# Reading a nanobody interface on SecB

The target was SecB, the preprotein translocase subunit from Oecophyllibacter saccharovorans, and the binder was a nanobody of 122 residues. At the start, the nanobody could not be placed on SecB with any confidence. All structures and binding changes here were computed, and none was measured in the lab.

Target sequence: MSSRSKDTKKNSSDIKAGSPEGKRSSLRLEHGTQYLCQARLDVAGQPGILQVLQGVPHLHLRVDVAIEPLAPEKGLYEVRLTLQGQGTIAGPEGQEPQTIYAASVVYGGLFGVEGSGSEEARKKLLSQEAPTALFHGARHTLLTLIRDAGFPVGAPQPIDFRTFWDQKKAAVARDQAALQEGR

Starting nanobody: QVQLAESGGGLVQAGGSLRLSCAASGRGFGYYTMGWFRQAPGKERDFVAGIDKDGLYTYYADSVKGRFTITRDNYKNTLYLQMDSLKPEDTAVYYCKGVRYDYDRGSLTAVWGQGTLVTVSS

Computed backbone of the complex, before any changes:
Amino acid sequence: MSSRSKDTKKNSSDIKAGSPEGKRSSLRLEHGTQYLCQARLDVAGQPGILQVLQGVPHLHLRVDVAIEPLAPEKGLYEVRLTLQGQGTIAGPEGQEPQTIYAASVVYGGLFGVEGSGSEEARKKLLSQEAPTALFHGARHTLLTLIRDAGFPVGAPQPIDFRTFWDQKKAAVARDQAALQEGR
Amino acid sequence: QVQLAESGGGLVQAGGSLRLSCAASGRGFGYYTMGWFRQAPGKERDFVAGIDKDGLYTYYADSVKGRFTITRDNYKNTLYLQMDSLKPEDTAVYYCKGVRYDYDRGSLTAVWGQGTLVTVSS
């Protein structure tokens, strides 16, 4: 199902005019400028590691989302998506996998929340739809860093859109554990 | 970096209710995972409740489950703790805490409030 038809449905005001129920159908996210905030790559052991590498390192991905109200009275927010990848290879027998690169990117975007709706609906737009909009740029930049370091990346999409939110849950759990450490 | 200030503490009878607030000043409240801790006299500081950056996932110590509710309003830069069915053993100084993970550095930044006293009389 196309959520927006280029021929006719690019105008969300038609939805409001046809639906007087403001809470459930009237909140929408207006997409603004997207930008790279930070990109980082750390690699151990070039060029030696590249000469002995036998296959594609395993990419462990961590994902984080942060929301900053910039002008909340005007519905303006910044959302940042962090993708952090670590590439590992099998360690010596009986040992932990060896990390051979770490790459991270932070992508930001400006977003407007328009219409009327619940606080919960607003949280959902900013926590799910905005990071989804940032994902393609963030992923492209991350994979480019890894390839430029000389490492093979697996299938064309080693980061699956459908698992994105499951990985967000893992990041939330890690941050919760850090909160509880008492520091 | 944010700066945190708690309010809403006070004296209450057992079975009563209080709502604590933690106001954040400065920028970036939405980047912080937030929580409440408490320290009874002569005891270590204990975890009470935590909430993720977006307010979608909450966590509670077993001793407060069902009685305390953590919420946040990223629009008002405020963290809340609703405390119901209070018991004398809930008497403590309550602190809010925020952590922010810097993925680029691989390290954590933690900020604490100054605390607010809650006394529950029997």

Residues are numbered sequentially along each chain, without an antibody numbering scheme. Every mutation was made in the nanobody, and each variant was compared with the working design, the best found up to that point.

## 1. Leu56Ile

The predicted verdict on Leu56Ile, in CDR2, was steady binding. The swap moved a branch in the side chain while preserving its size and hydrophobicity. Neither version docked convincingly, and the starting sequence remained the working design.

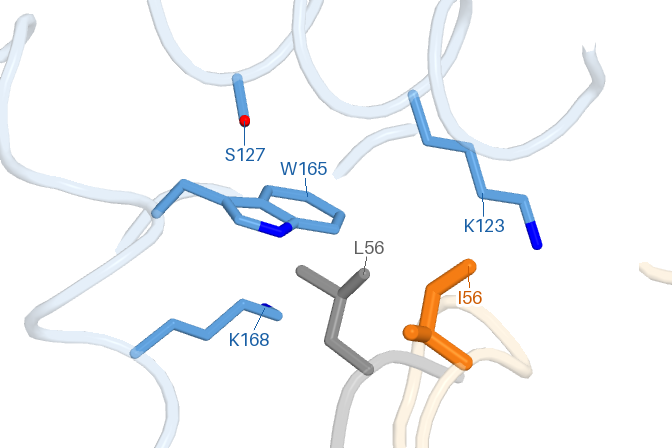
Leu56Ile near target Lys123, Trp165 and Lys168, with the old side chain gray, the new one orange and target residues blue. Here and below, any dashes link polar atoms that lie close in one sampled model; the text counts only contacts that most of the models share.

## 2. Tyr31Arg and Asp52Lys

With Tyr31Arg in CDR1 and Asp52Lys in CDR2, the binder was expected to underperform the working design. Both mutations added positive charge, but without a reliable pose there were no contacts to explain the decline. The pair was dropped.

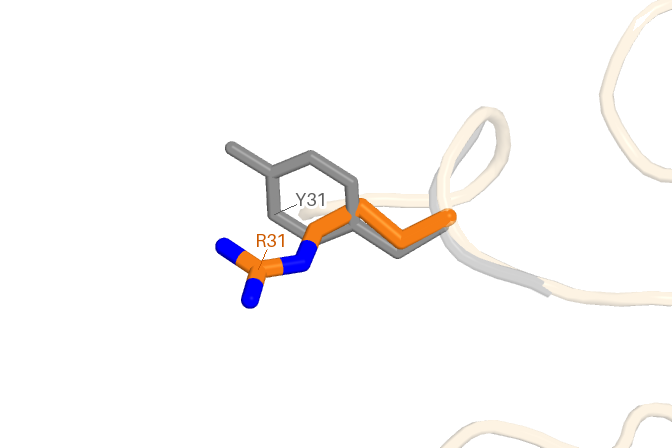
Tyr31Arg, with the old binder overlaid on the new pose and no target residue near enough to draw.

## 3. Asp104Glu

Asp104Glu against the working design was a predicted tie. This CDR3 mutation kept the negative charge and extended its reach by one carbon. The binder's placement stayed uncertain, and Asp104 was retained.

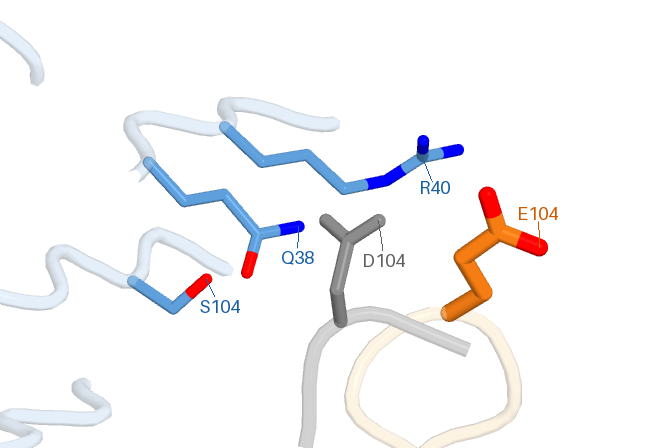
Asp104Glu with target Gln38, Arg40 and Ser104.

## 4. Gly55Gln and Tyr101Phe

Checked in silico, Gly55Gln with Tyr101Phe looked like an upgrade, and a credible pose emerged. In CDR2, Gln55 hydrogen-bonded to target Glu68 and rested against target Pro69, both on a strand. In CDR3, Phe101, lacking tyrosine's hydroxyl, made no consistent contact. Glutamine's amide offered a plausible anchor that glycine could not, although this variant did not separate the two mutations. Both entered the working design.

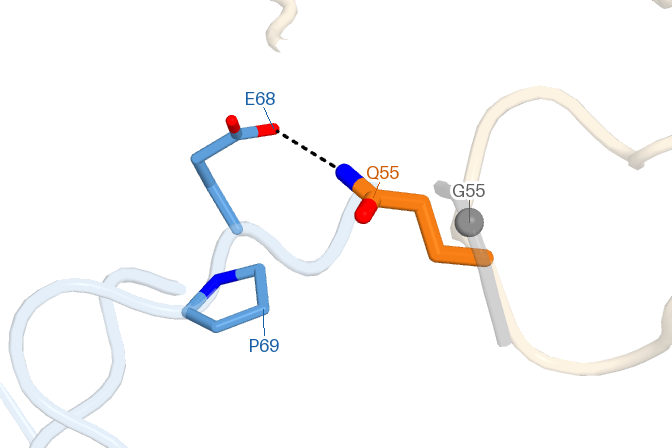
Gly55Gln with target Glu68 and Pro69, the old binder overlaid on the new pose.

## 5. Leu56Arg

Applying Leu56Arg was predicted to lower binding. Leu56 had lain against target Lys123, Trp165 and Lys168, with a backbone hydrogen bond to Lys123. With arginine, the pose became uncertain. Leucine can pack along the hydrocarbon stems of lysines, whereas arginine probably met repulsion from their charged tips. Leu56 stayed.

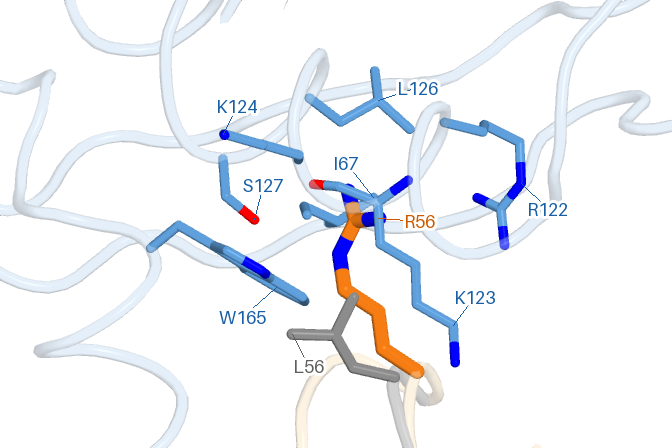
Leu56Arg overlaid on the earlier pose, near target Arg122, Lys123, Lys124 and Trp165.

## 6. Gly50Leu and Leu108Glu

Under Gly50Leu and Leu108Glu, the modelled interaction was strongly disfavored. Gly50 in CDR2 had grazed Gln176 and Leu179 on a target helix, while Leu108 in CDR3 had packed against target Ala178. The variant had no dependable pose. Crowding at 50, a charge beside the nonpolar alanine, or both could have been responsible. Neither mutation was kept.

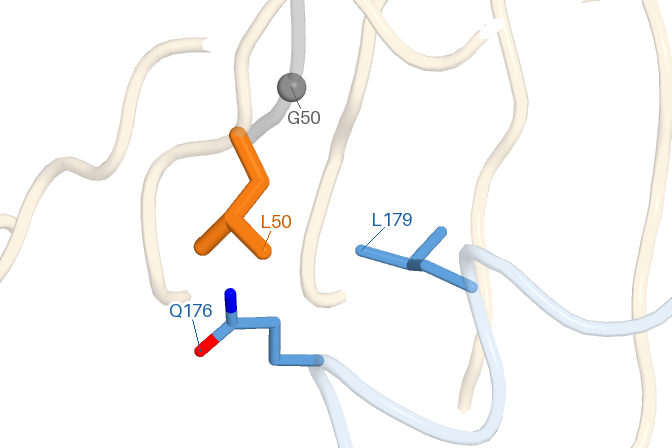
Gly50Leu with target Gln176 and Leu179.

## 7. Tyr57Arg

For Tyr57Arg, the computed verdict was weaker binding. The CDR2 tyrosine had packed against target Trp165, Lys169 and Val172, and the arginine variant no longer settled in place. A broad ring presumably suited this helical surface better than a flexible cation next to a lysine. Tyr57 was retained.

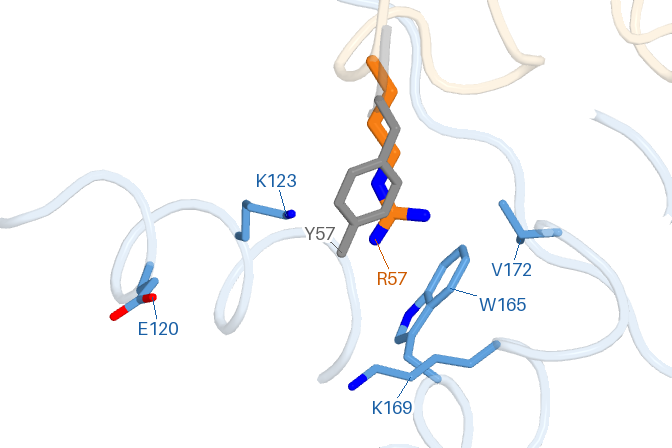
Tyr57Arg with target Trp165, Lys169 and Val172.

## 8. Tyr31Phe and Met34Leu

With Tyr31Phe and Met34Leu in CDR1, the binder was predicted to track the working design closely. Tyr31 had lacked a stable partner, and Phe31 only brushed target Asp64. Residue 34 skimmed target Leu179 in either form. Elsewhere, binder Tyr57 gained a hydrogen bond to target Glu120, and binder Phe101 packed on target Arg174. These extra contacts brought no clear benefit, and the pair was set aside.

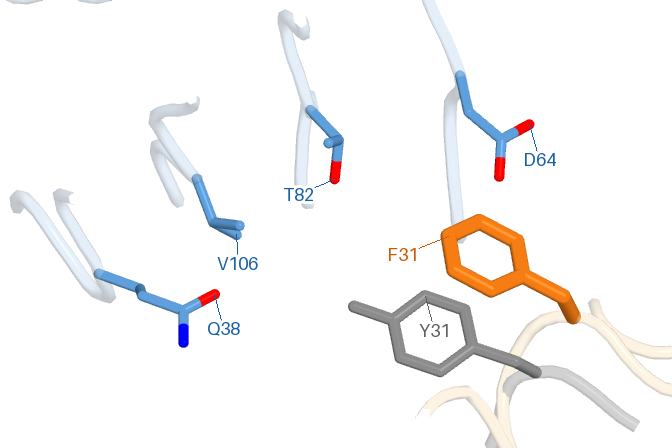
Tyr31Phe with target Gln38, Asp64, Thr82 and Val106.

## 9. Asp54Leu and Lys97Leu

Comparing Asp54Leu plus Lys97Leu with the working design gave the latter a large predicted advantage. Asp54 in CDR2 had packed on target Ala66, hydrogen-bonded to the backbone of target Ile67 and formed a salt bridge with target Lys168. Lys97 in CDR3 had packed on target Leu179 and hydrogen-bonded to its backbone. Leucine side chains can make none of those polar bonds, which may explain why the pose was lost, though each mutation's share was unknown. Both were rejected.

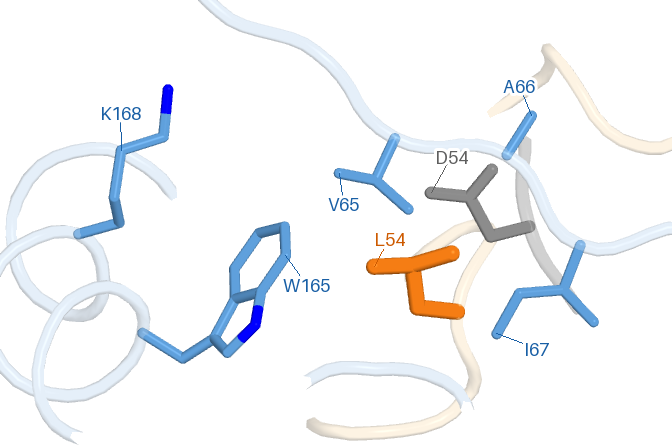
Asp54Leu with target Ala66, Ile67 and Lys168.

## 10. Tyr31Trp and Phe101Leu

In silico, Tyr31Trp with Phe101Leu looked like a downgrade. One mutation enlarged a ring and the other removed one, and the binder's placement became unreliable. Neither original residue had held a steady contact, so the contacts offered no explanation. The working design stood.

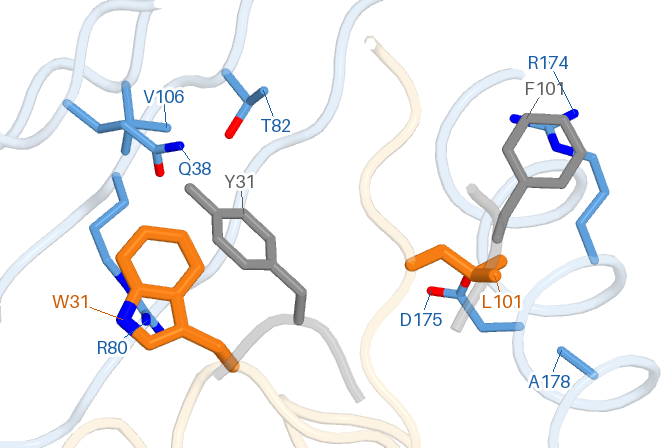
Tyr31Trp and Phe101Leu with target Gln38, Arg80, Arg174 and Asp175.

## 11. Gly50Ile

Introducing Gly50Ile was expected to make binding fall sharply. Glycine's light touch on target Gln176 and Leu179 gave way to an undefined pose. Here a bulky residue at 50 was enough on its own to do harm, suggesting there was little room for a side chain. Gly50 stayed.

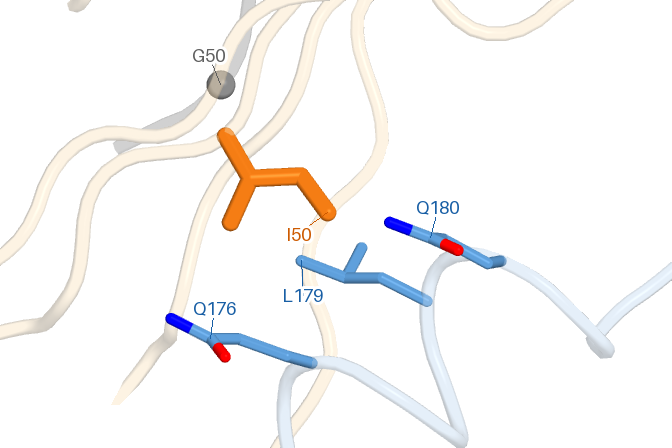
Gly50Ile with target Gln176, Leu179 and Gln180.

## 12. Lys53Arg

Under Lys53Arg, in CDR2, the predicted interaction was favored. Both residues formed a salt bridge with target Asp64 and sat near the like charge of target Lys168. Arginine actually gave up lysine's hydrogen bond to the backbone of target Val65. Its flat guanidinium group may have paired better with the aspartate, but the contacts alone did not show why it won. Arg53 joined the working design.

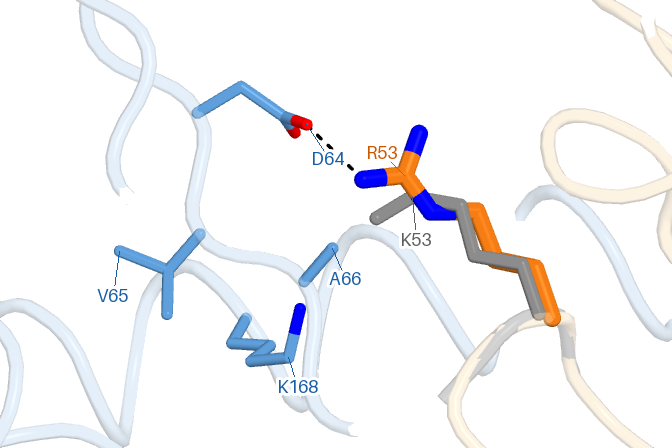
Lys53Arg with target Asp64, Val65 and Lys168.

## 13. Thr58Phe

The modelled verdict on Thr58Phe was little change. This CDR2 threonine had just reached target Ser3, and phenylalanine found no lasting partner. The position seemed too peripheral for the ring to matter, and Thr58 remained.

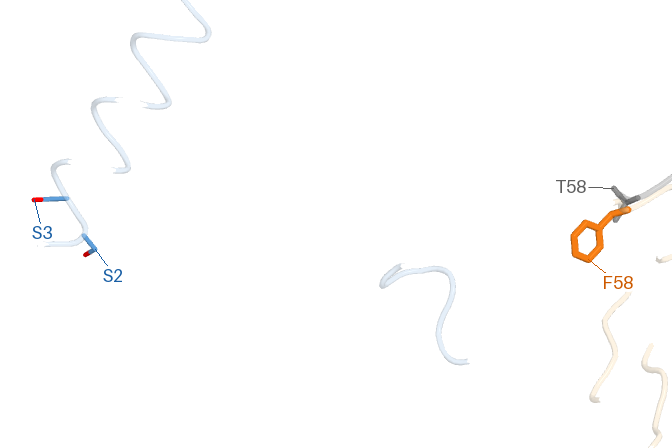
Thr58Phe with target Ser2 and Ser3.

## 14. Tyr31Leu

With Tyr31Leu included, the binder was predicted to outbind the working design by a wide margin. Neither side chain touched the target consistently, and binder Tyr103 even lost a hydrogen bond to target Arg174, so the contacts did not explain the gain. A smaller, nonaromatic residue may have let CDR1 settle more favorably, as the variants carrying Phe, Trp or Arg here, each alongside another mutation, had not improved. Leu31 was carried forward.

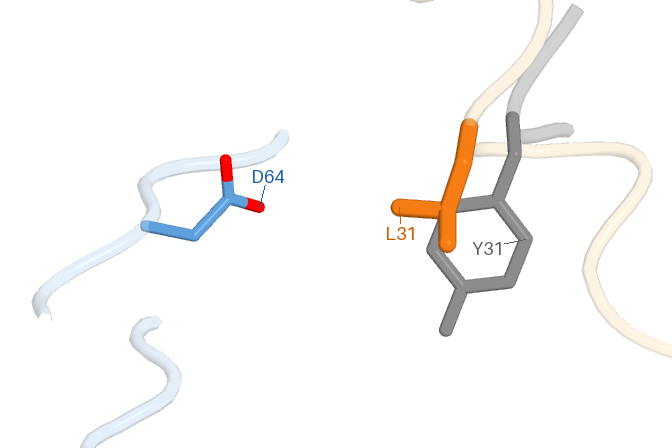
Tyr31Leu with target Asp64.

## 15. Asp104Gly

Asp104Gly against the working design came out far behind in predicted binding. Asp104 had formed a salt bridge with target Arg62, while glycine made no stable contact. The bridge from binder Glu44 to target Arg183 also vanished. Losing the charge, perhaps along with some loop rigidity, was a likely cause. The earlier tie with glutamate had preserved the charge, though it predated a reliable pose. Asp104 was kept.

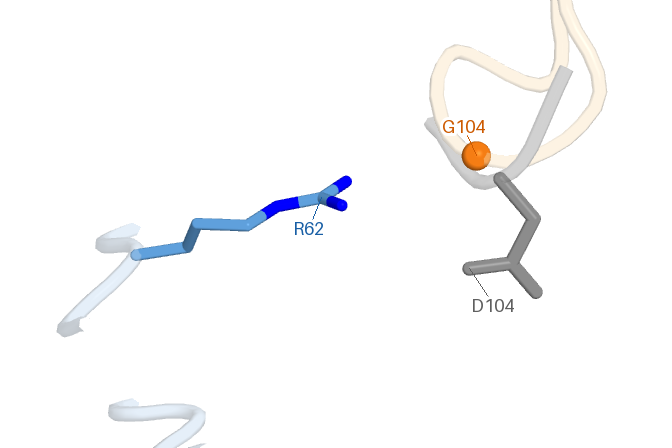
Asp104Gly with target Arg62.

## 16. Gln55Gly and Phe101Asn

Computationally, Gln55Gly with Phe101Asn looked like a major downgrade. Gly55 lost glutamine's contacts with target Glu68 and Pro69. Phe101, which by now packed on target Arg174, became an asparagine that only grazed target Asp175. Binder Glu44 and Arg45 also lost their bonds to target Arg183. Binder Leu56, Tyr57 and Tyr103 gained contacts with target Ile67, Lys123 and Asp175, respectively, but apparently could not compensate. The two mutations' effects could not be separated, and both were discarded.

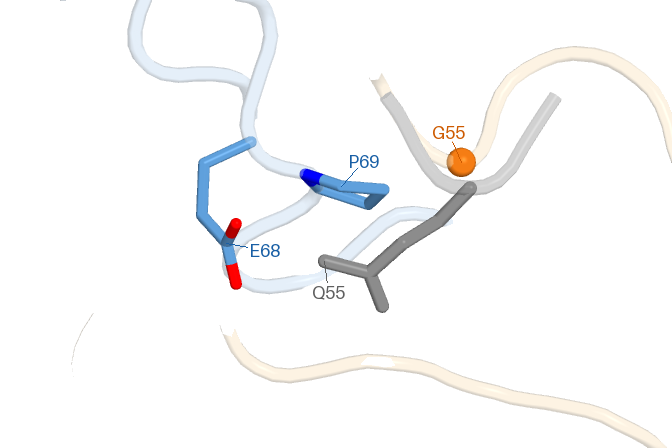
Gln55Gly with target Glu68 and Pro69.

## 17. Gly50Val

Applying Gly50Val was predicted to cut binding steeply. Valine packed against target Gln176 and Leu179, which glycine had only brushed, but its surroundings rearranged. Binder Thr33 shifted from target Leu179 to Gln176, binder Phe47 picked up Leu179, and binder Glu44 and Arg45 lost their bonds to target Arg183. As with the larger substitutions, the added bulk probably kept the helix from seating properly. More local contact had not meant a better design, and Gly50 remained.

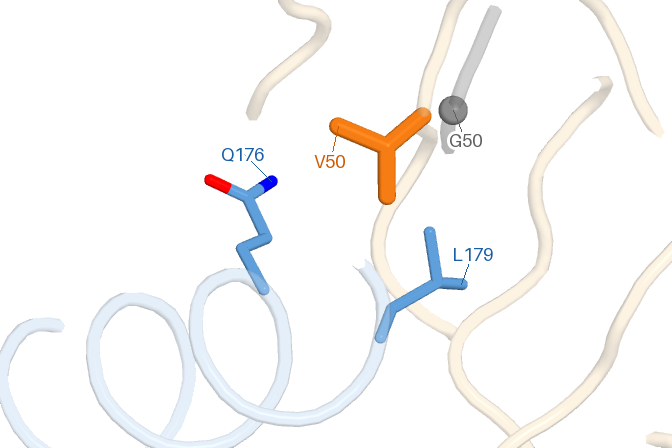
Gly50Val with target Gln176 and Leu179.

## 18. Arg53Asn

Under Arg53Asn, the computed interaction was heavily disfavored. Short, neutral asparagine could not reproduce the salt bridge to target Asp64, and no convincing pose remained. Together with the lysine result, this suggested that a long cation was worth its closeness to target Lys168. Arg53 was retained.

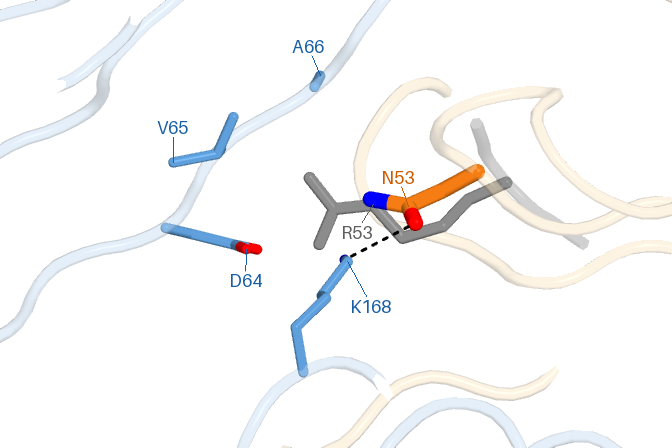
Arg53Asn with target Asp64, Val65 and Lys168.

## The final design and what SecB asked of it

The best design was variant 14, carrying Tyr31Leu, Lys53Arg, Gly55Gln and Tyr101Phe. It had a confidently modelled interface and was predicted to bind far better than the start.

Final nanobody: QVQLAESGGGLVQAGGSLRLSCAASGRGFGLYTMGWFRQAPGKERDFVAGIDRDQLYTYYADSVKGRFTITRDNYKNTLYLQMDSLKPEDTAVYYCKGVRFDYDRGSLTAVWGQGTLVTVSS

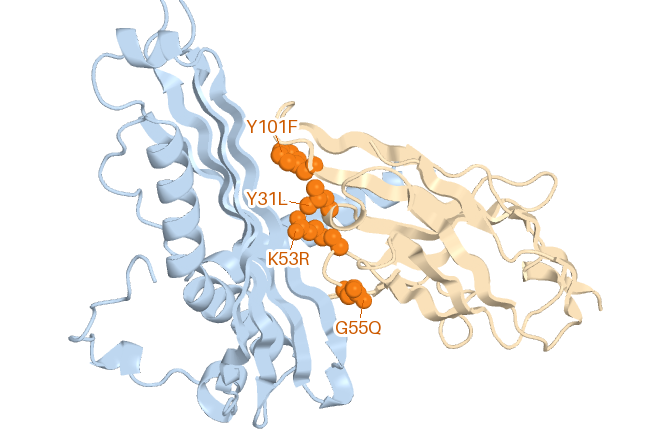
The final complex, with the target pale blue, the binder pale orange and the mutated side chains as orange spheres.

Along the target's strands, the predictions favored matched polar groups on the binder: Arg53 for target Asp64 and Asp104 for target Arg62. Variants with paired mutations also supported Asp54, which bridged the target's Ile67 backbone and Lys168, and Gln55, which met target Glu68.

On the helices, they favored hydrophobic or aromatic packing from binder Leu56 and Tyr57 around target Lys123, Trp165 and Val172. Binder Lys97, Phe101 and Leu108 contacted target Leu179, Arg174 and Ala178, respectively, though none was tested alone. The binder's framework also took part, with Glu44, Arg45 and Asp46 holding target Arg183, and Asn74 and Tyr75 meeting target Glu68.

The predictions further favored leucine at binder position 31, despite its lack of steady contact, and glycine at 50. They argued against bulk at 50, arginine at 56 or 57, and removing the charges at 53 or 104.